Scientist: Which surface does this nanobody cover on the YlbF family regulator from Clostridia?

The target sequence is: MDILKMAKQLGEAIADSTEMQELKKAEAMLMLDREAKELYQKYMKAKFKKQKAELLNKNVTSDFREIENRALKNPLLKRLISCQESFNRLIKNVNAVMAFAIEETPLDGGCFKKCHGNCGKCTEGVVNSCDGYTDDKTI

The starting nanobody is: QVQLQESGGGLVQPGGSLRLSCAASGSIALFYFMGWYRQAPGKQRELVAAIFGFSFTMYADSVKGRFTISRDNAKNTVYLQMNSLKPEDTAVYYCTATQFGQSPRYWGQGTQVTVSS

Co-folded model of the target and the binder:
């Protein structure tokens, strides 16, 4: 079994997915509309400020809510955001499936996944899944 | 874990050019957002240029027509070509990225760009 061949096949399936095709189409349509592009830039900047504030445990500004409402009323931007969420969900699900399959597969020779306090005792490269699975709405 | 490493900064005369590179290492990923921010002394960090989605680019007004962002997906690298540099472009330039399907935004350590006559 050639892991790299399988990885290529997965990449091709993602490239052929409805989610990727619809996202690319939504991006192309947005690029043709100056007003929608400018609104999207404002939306992206506001989203970054919100994410930064949450990371620093600061209050989220009310400006993001206003900009988000404006973005969702623009048909091109609403479609783009929806397509982005769908593709993010696809990628999130692919990552979860791979992580689950890796963790469920026992290693030959009796080495099993385990976690010590420092998560470093398994010699087969299997580690505790400590990297966190987080919300895919972030940019 | 993803690490971002900037390179290509330095000292340049007004009107000159620099090309910044930002390489992502540590994991294979589809990046939804890759871009450049800069921070001059005493100022807030500001967006310079970004690529997000597959084809959408955006630039700060102050750099439009002078700077060009590009990406090489095979190398997981984003570039910022900076032409017609001005003293007001002097700043630390930071690379940033967000992966599809993941929440965390990654930041590089920064690279100094100084434009001085």
């Amino acid at each position: 079994m050639d892991i790299l061949k399988m990885a290529k096949q997965l990449g091709e399936a993602i490239a052929d997915s409805t989610e990727m095709q619809e996202l690319k189409k939504a991006e192309a349509m947005l690029m043709l509309d100056r007003e929608a592009k400018e609104l999207y830039q404002k939306y992206m900047k506001a989203k970054f400020k919100k994410q930064k504030a949450e990371l620093l445990n600061k209050n989220v500004t009310s400006d993001f809510r206003e900009i988000e409402n404006r973005a969702l009323k623009n048909p091109l931007l609403k479609r783009l955001i929806s397509c982005q969420e769908s593709f993010n969900r696809l990628i999130k699900n692919v990552n979860a499936v791979m992580a689950f399959a890796i963790e469920e597969t026992p290693l030959d020779g009796g080495c099993f996944k385990k976690c010590h306090g420092n998560c470093g005792k398994c010699t087969e490269g299997v580690v505790n899944s400590c990297d966190g699975y987080t919300d895919d709405k972030t940019i | 874990q993803v690490q971002l490493q900037e390179s290509g900064g330095g000292l340049v005369q007004p009107g000159g050019s620099l090309r910044l590179s930002c390489a992502a290492s540590g994991s294979i990923a589809l990046f939804y957002f890759m871009g450049w921010y800069r921070q001059a002394p005493g100022k807030q960090r500001e967006l310079v240029a970004a690529i997000f989605g597959f084809s959408f680019t955006m630039y700060a007004d102050s750099v439009k027509g002078r700077f060009t962002i590009s990406r090489d997906n095979a190398k997981n690298t984003v570039y910022l070509q900076m032409n017609s540099l001005k003293p007001e472009d002097t700043a630390v330039y930071y690379c940033t990225a967000t992966q599809f399907g993941q929440s965390p935004r990654y930041w590089g350590q920064g690279t100094q760009v100084t434009v001085s006559s």

Colleague: It covers a helical surface where greasy side chains, including the target's Y40, M44, F48, F87 and I91, lie among polar ones such as E27, Q84 and N88. All structures and outcomes here are predictions from a modeled interface, not measurements. Numbering runs sequentially along each chain, without an antibody scheme.

Scientist: What happens with S to T at binder position 55 and T to K at 98?

Colleague: S55 in CDR2 hydrogen-bonds to the target's E27, while T98 in CDR3 has no lasting contact. The predicted effect is negative, and the mutant has no reliable placement. A branched side chain may disturb the E27 bonds, but either substitution could be responsible.

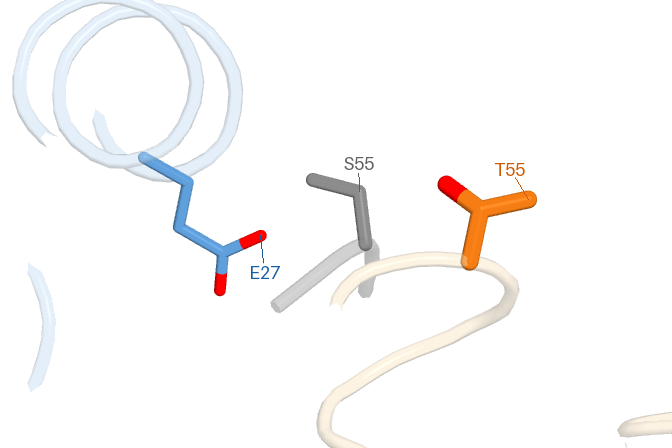
S to T at 55 near target E27, overlaid on the earlier pose, with the old side chain gray, the new orange and target residues blue. Throughout, dashed lines are the polar contacts of just the one model drawn; the description keeps to bonds found in a majority of the models.

Scientist: And G to N at 53 with G to R at 101?

Colleague: G53 in CDR2 grazes target E27, and the backbone of G101 in CDR3 hydrogen-bonds to target N88. This pair has a negative predicted effect, with no dependable pose. Arginine may be too large where the backbone approaches so closely.

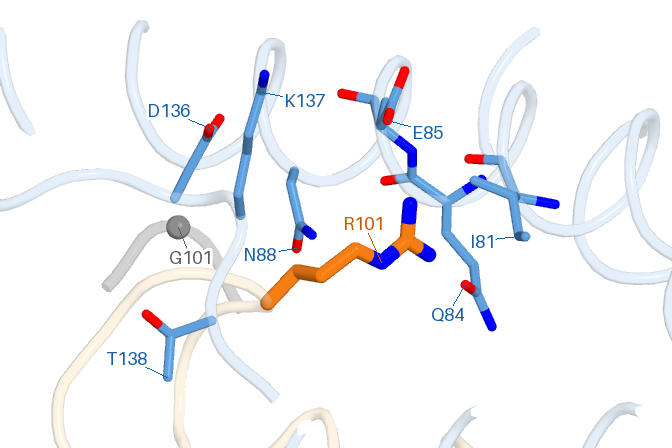
G to R at 101 near target Q84 and N88, overlaid on the earlier pose.

Scientist: How about Y to D at 32 and F to T at 56?

Colleague: Y32 in CDR1 rests on target Q84, and F56 in CDR2 covers the target's L30, M31, K37 and Y40. The predicted effect is about neutral, so the starting design remains the current lead. D32 only brushes target N88, but T56 retains M31 and Y40, which may limit the cost.

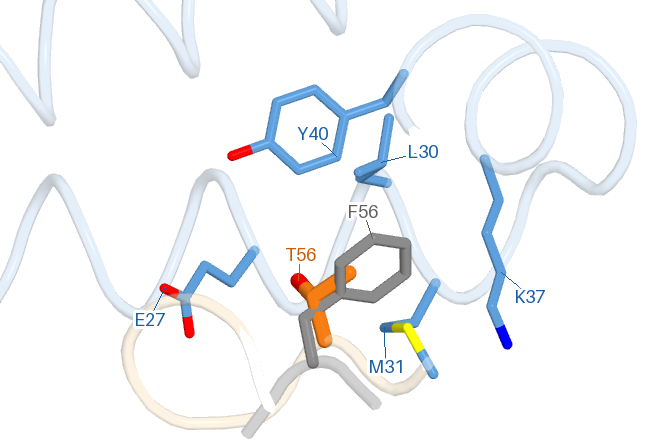
F to T at 56 beside target M31, K37 and Y40.

Scientist: What about F to M at 33 with G to N at 53?

Colleague: F33 in CDR1 has no steady partner, and G53 scarcely reaches target E27. Here the predicted effect is positive, and both substitutions enter the current lead. M33 meets target I139, N53 hydrogen-bonds to target E27 and Q84, and the binder's F56 gains a backbone bond to E27. Both positions seem better used, though their contributions cannot be separated.

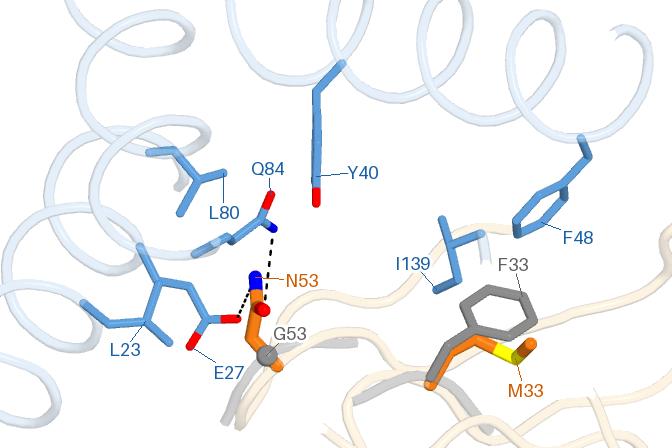
G to N at 53 and F to M at 33, with target E27, Q84 and I139.

Scientist: Suppose we change F to L at 54 and M to F at 58?

Colleague: Both are in CDR2. F54 lies against target M20, L23 and K24, its backbone bonded to E27, while M58 touches target Q41. The predicted effect is strongly negative. No convincing pose emerges, so contacts cannot explain the loss.

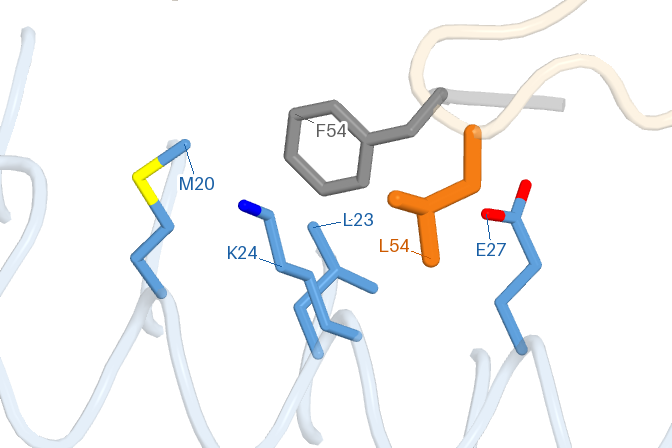
F to L at 54 near target M20, L23 and K24, overlaid on the earlier pose.

Scientist: And F to L at 54 paired with F to I at 31?

Colleague: F54 starts with those same contacts, and F31 in CDR1 has no steady ones. The prediction is negative. The pose shifts, L54 meets target E27 and M31, and I31 stays unengaged. The binder's S55 loses its bonds to E27 and N53 its bond to target Q84, which plausibly explains the decline.

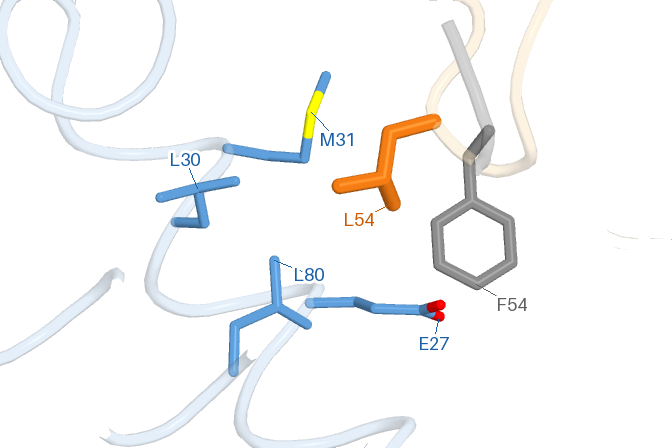
F to L at 54 near target E27 and M31, with the old binder overlaid on the new pose.

Scientist: What do F to D at 52 and S to D at 103 do?

Colleague: F52 in CDR2 contacts target M44, F48 and I139, whereas S103 in CDR3 has no regular partner. Their predicted effect is strongly negative, leaving the placement uncertain. In this background, greasy contact may be lost without compensation.

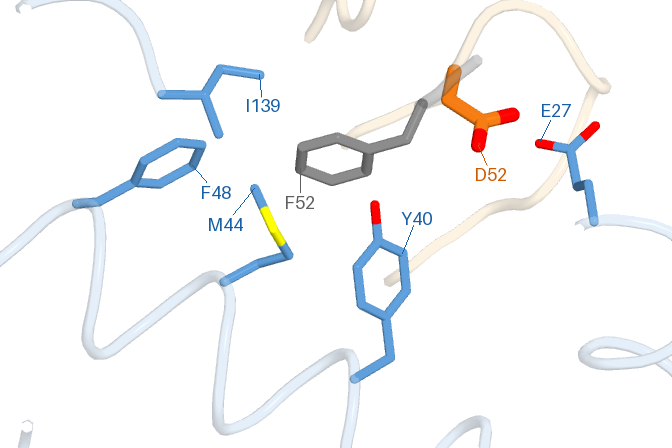
F to D at 52 near target M44, F48 and I139, overlaid on the earlier pose.

Scientist: And Y to K at 32 with S to D at 103?

Colleague: In the current lead, Y32 touches target M44 and I139, and S103 is still unengaged. The predicted effect is positive, so both are carried forward. K32 lies against target Q84 and D103 grazes target K92, while the binder's N53 and F100 gain contact with L23 and N88, respectively. Better seating or attraction between D103 and K92 may contribute.

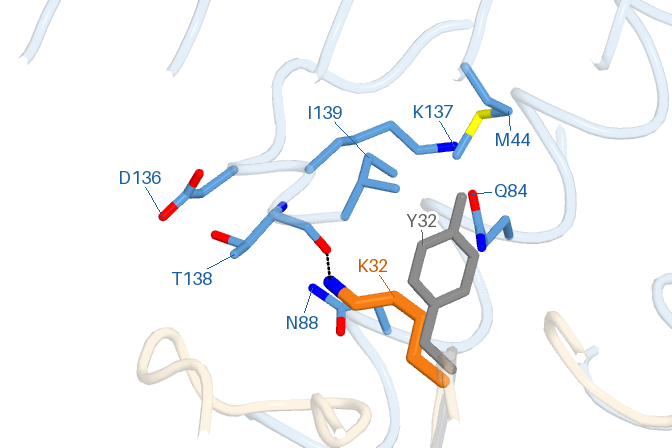
Y to K at 32 among target M44, Q84 and I139.

Scientist: How does S to K at 55 with G to Y at 101 fare?

Colleague: S55 bonds to target E27, and the G101 backbone to target N88. A large negative effect is predicted, with no trustworthy pose. Bulkier side chains could crowd either hydrogen-bonding site.

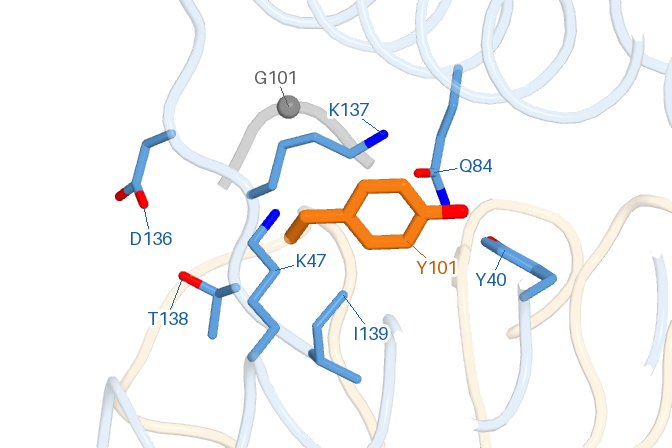
G to Y at 101 near target Q84 and K137, overlaid on the earlier pose.

Scientist: What about N to G at 53 and G to S at 101?

Colleague: N53 touches target L23 and bonds to E27 and Q84, while G101 bonds to target N88. The predicted effect is sharply negative. S101 keeps that bond and adds contacts with target I91 and N95, but G53 hardly reaches E27, and the binder's F56 loses its hold there too. Losing the asparagine's network probably outweighs any gain from serine.

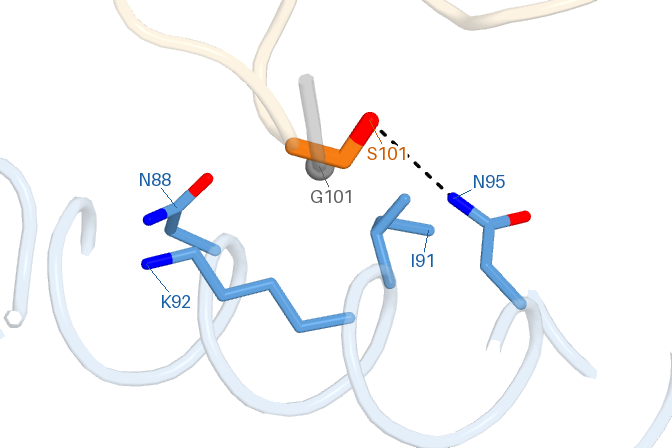
G to S at 101 beside target N88, I91 and N95.

Scientist: And F to I at 54 with Y to F at 59?

Colleague: F54 covers target M20, L23, K24 and F87, with a backbone bond to E27; Y59 in CDR2 skims target Q41. This mutant's predicted effect is negative. I54 touches only E27, F59 remains peripheral, and the binder's N53 loses L23 and its Q84 bond. The damage seems to spread to neighboring contacts.

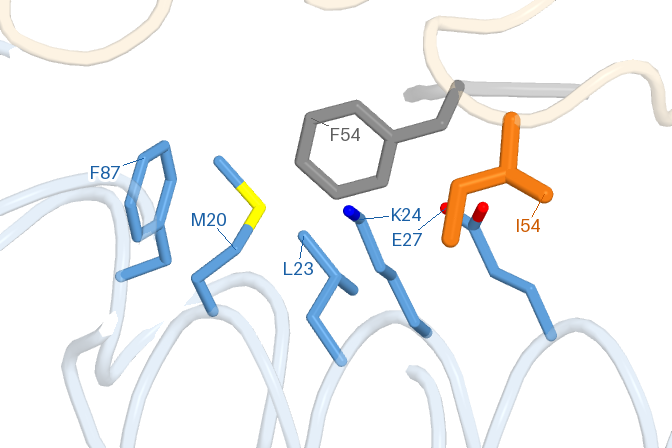
F to I at 54 with target L23, E27 and F87.

Scientist: What if F to D at 52 accompanies F to L at 54?

Colleague: F52 sits against target M44 and I139, and F54 holds the patch just described. Together they have a positive predicted effect and join the current lead. The binder shifts: D52 hydrogen-bonds to target Y40, L54 meets target E27 and Y40, and framework Y37 trades target F48 for Q51 and L55. Each substitution appears in earlier losing mutants, so their value probably depends on the surrounding residues and this new seating.

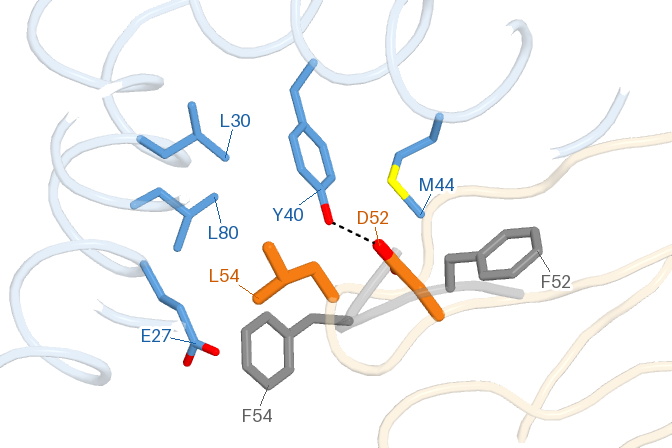
F to L at 54 and F to D at 52 near target E27 and Y40, with the old binder overlaid on the new pose.

Scientist: How about L to Y at 54 and T to G at 57?

Colleague: L54 rests on target E27 and Y40, and T57 in CDR2 makes a backbone bond to target Q41. The predicted effect is heavily negative. Y54 bonds to target E27 and Q84, but G57 disengages, binder N53 loses its E27 bond, and binder F56 leaves M31 and K37. Tyrosine may compete with N53, while glycine may loosen the loop.

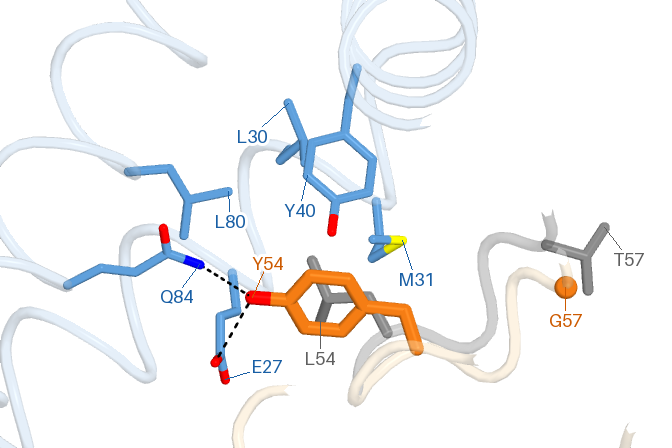
L to Y at 54 and T to G at 57, with target E27, Y40 and Q84.

Scientist: And T to Q at 57 with G to V at 101?

Colleague: Both make backbone bonds, T57 to target Q41 and G101 to target N88 and N95. The prediction is strongly negative, and the pose is unresolved. Valine may not fit where glycine does, though glutamine could share the blame.

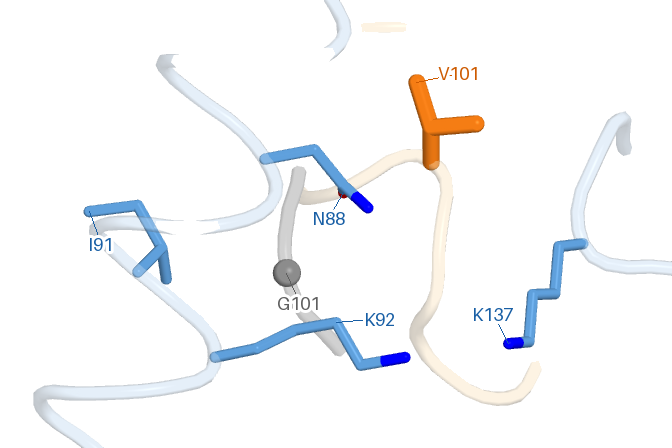
G to V at 101 near target N88 and I91, overlaid on the earlier pose.

Scientist: What follows from F to Y at 100 and Q to E at 102?

Colleague: In CDR3, F100 leans on target Q84 and F87, and Q102 brushes target N95. The predicted effect is roughly neutral, leaving the current lead unchanged. Y100 adds target L23 and N88, E102 stays marginal, and binder T98 loses target I139. Either ring seems to serve.

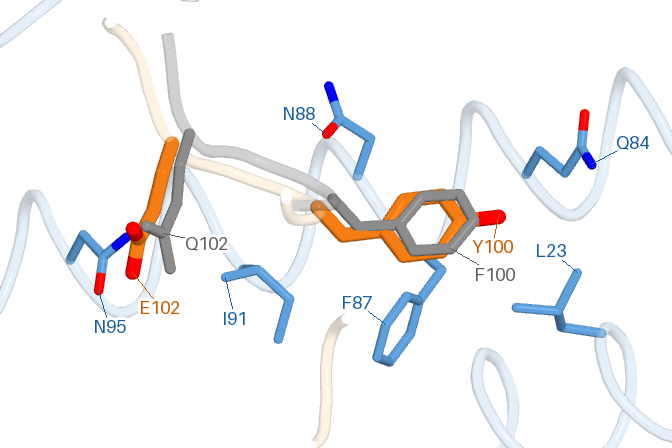
F to Y at 100 and Q to E at 102, with target Q84, F87 and N95.

Scientist: And L to M at binder position 30 with Y to D at 59?

Colleague: L30 in CDR1 nestles against target F87 and I91, while Y59 grazes target F48. A negative effect is predicted. M30 keeps only F87, D59 remains marginal, and the binder's M33 and T98 lose M44 and I139, respectively. Leucine's branched shape may suit that greasy patch better.

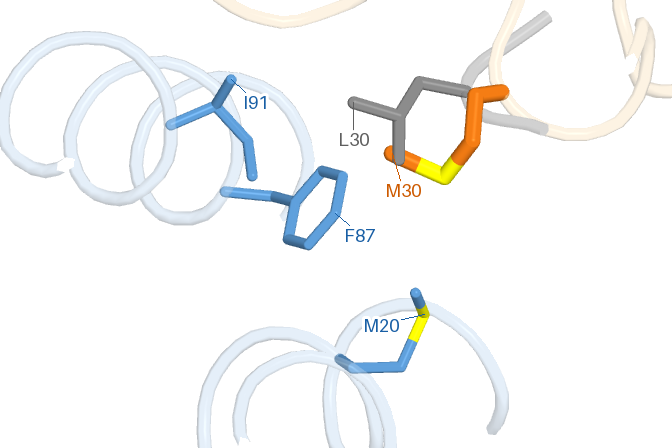
L to M at binder position 30 beside target F87 and I91.

Scientist: What about reverting M to F at 33 and D to F at 52?

Colleague: M33 contacts target M44 and I139, and D52 bonds to target Y40. The predicted effect is strongly negative. F33 finds target F48 and F52 finds Y40 and M44, but the pose shifts. Framework Y37 loses target Q51 and L55, and framework E46 loses its salt bridge to target K52. The rings apparently cannot make up for those losses.

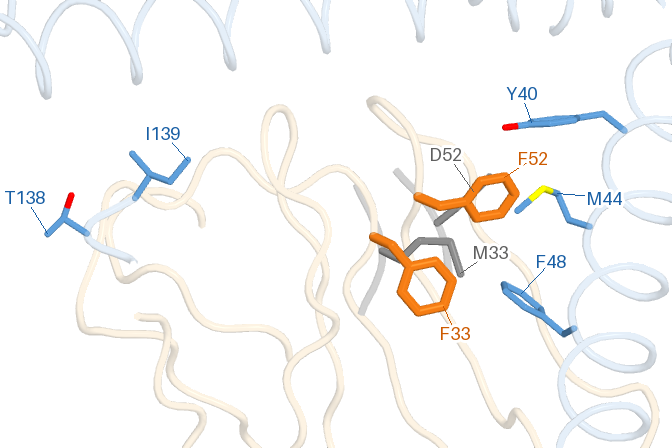
D to F at 52 and M to F at 33, with target Y40, M44 and F48.

Scientist: And L to F at binder position 30 with F to Q at 56?

Colleague: L30 touches target F87 and I91, and F56 spans target M31, K37, Y40 and Q41. This gives a large negative predicted effect, with no credible placement. Crowding at 30 or lost packing at 56 could be the cause.

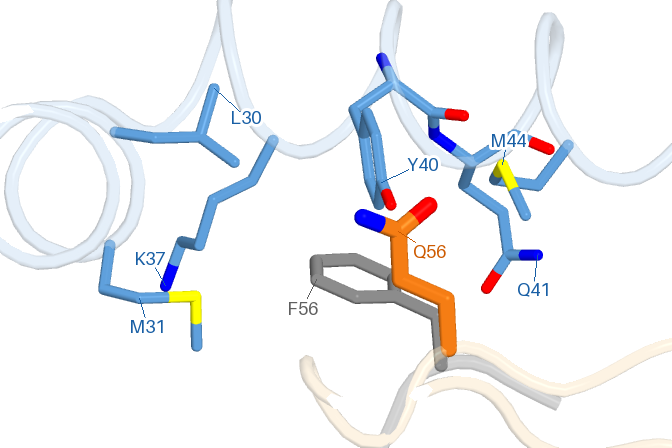
F to Q at 56 near target M31, K37 and Y40, overlaid on the earlier pose.

Scientist: Which design comes out best overall?

Colleague: The one carrying K32, M33, D52, N53, L54 and D103. Its predicted binding is far better than the start's, and its interface is confidently modeled.

Its sequence is: QVQLQESGGGLVQPGGSLRLSCAASGSIALFKMMGWYRQAPGKQRELVAAIDNLSFTMYADSVKGRFTISRDNAKNTVYLQMNSLKPEDTAVYYCTATQFGQDPRYWGQGTQVTVSS

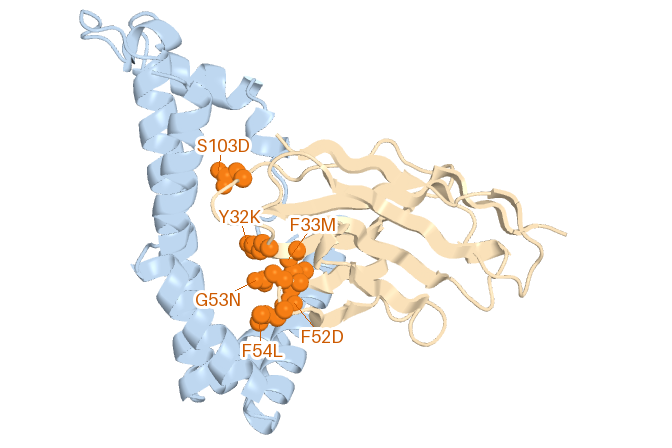
The final complex, with the target pale blue, the binder pale orange and side chains that differ from the start as orange spheres.

Scientist: So what does this target want from a binder?

Colleague: The predictions favor polar anchors surrounded by greasy packing, although paired substitutions leave individual credit uncertain. In CDR2, that means asparagine at 53 for target E27, aspartate at 52 for target Y40 together with leucine at 54, and a backbone bond from 57 to target Q41. Packing comes from leucine at 30 on target F87 and I91, methionine at 33 on target M44 and I139, phenylalanine at 56 on target M31 and Y40, and an aromatic ring at 100 on F87. Framework Y37 and E46 extend the interface to target Q51 and K52.

They also favor keeping glycine at 101, whose backbone bonds to target N88 and N95. They disfavor bulk there, disruption of the bonds around E27, and new local contacts that come at the expense of the wider interface.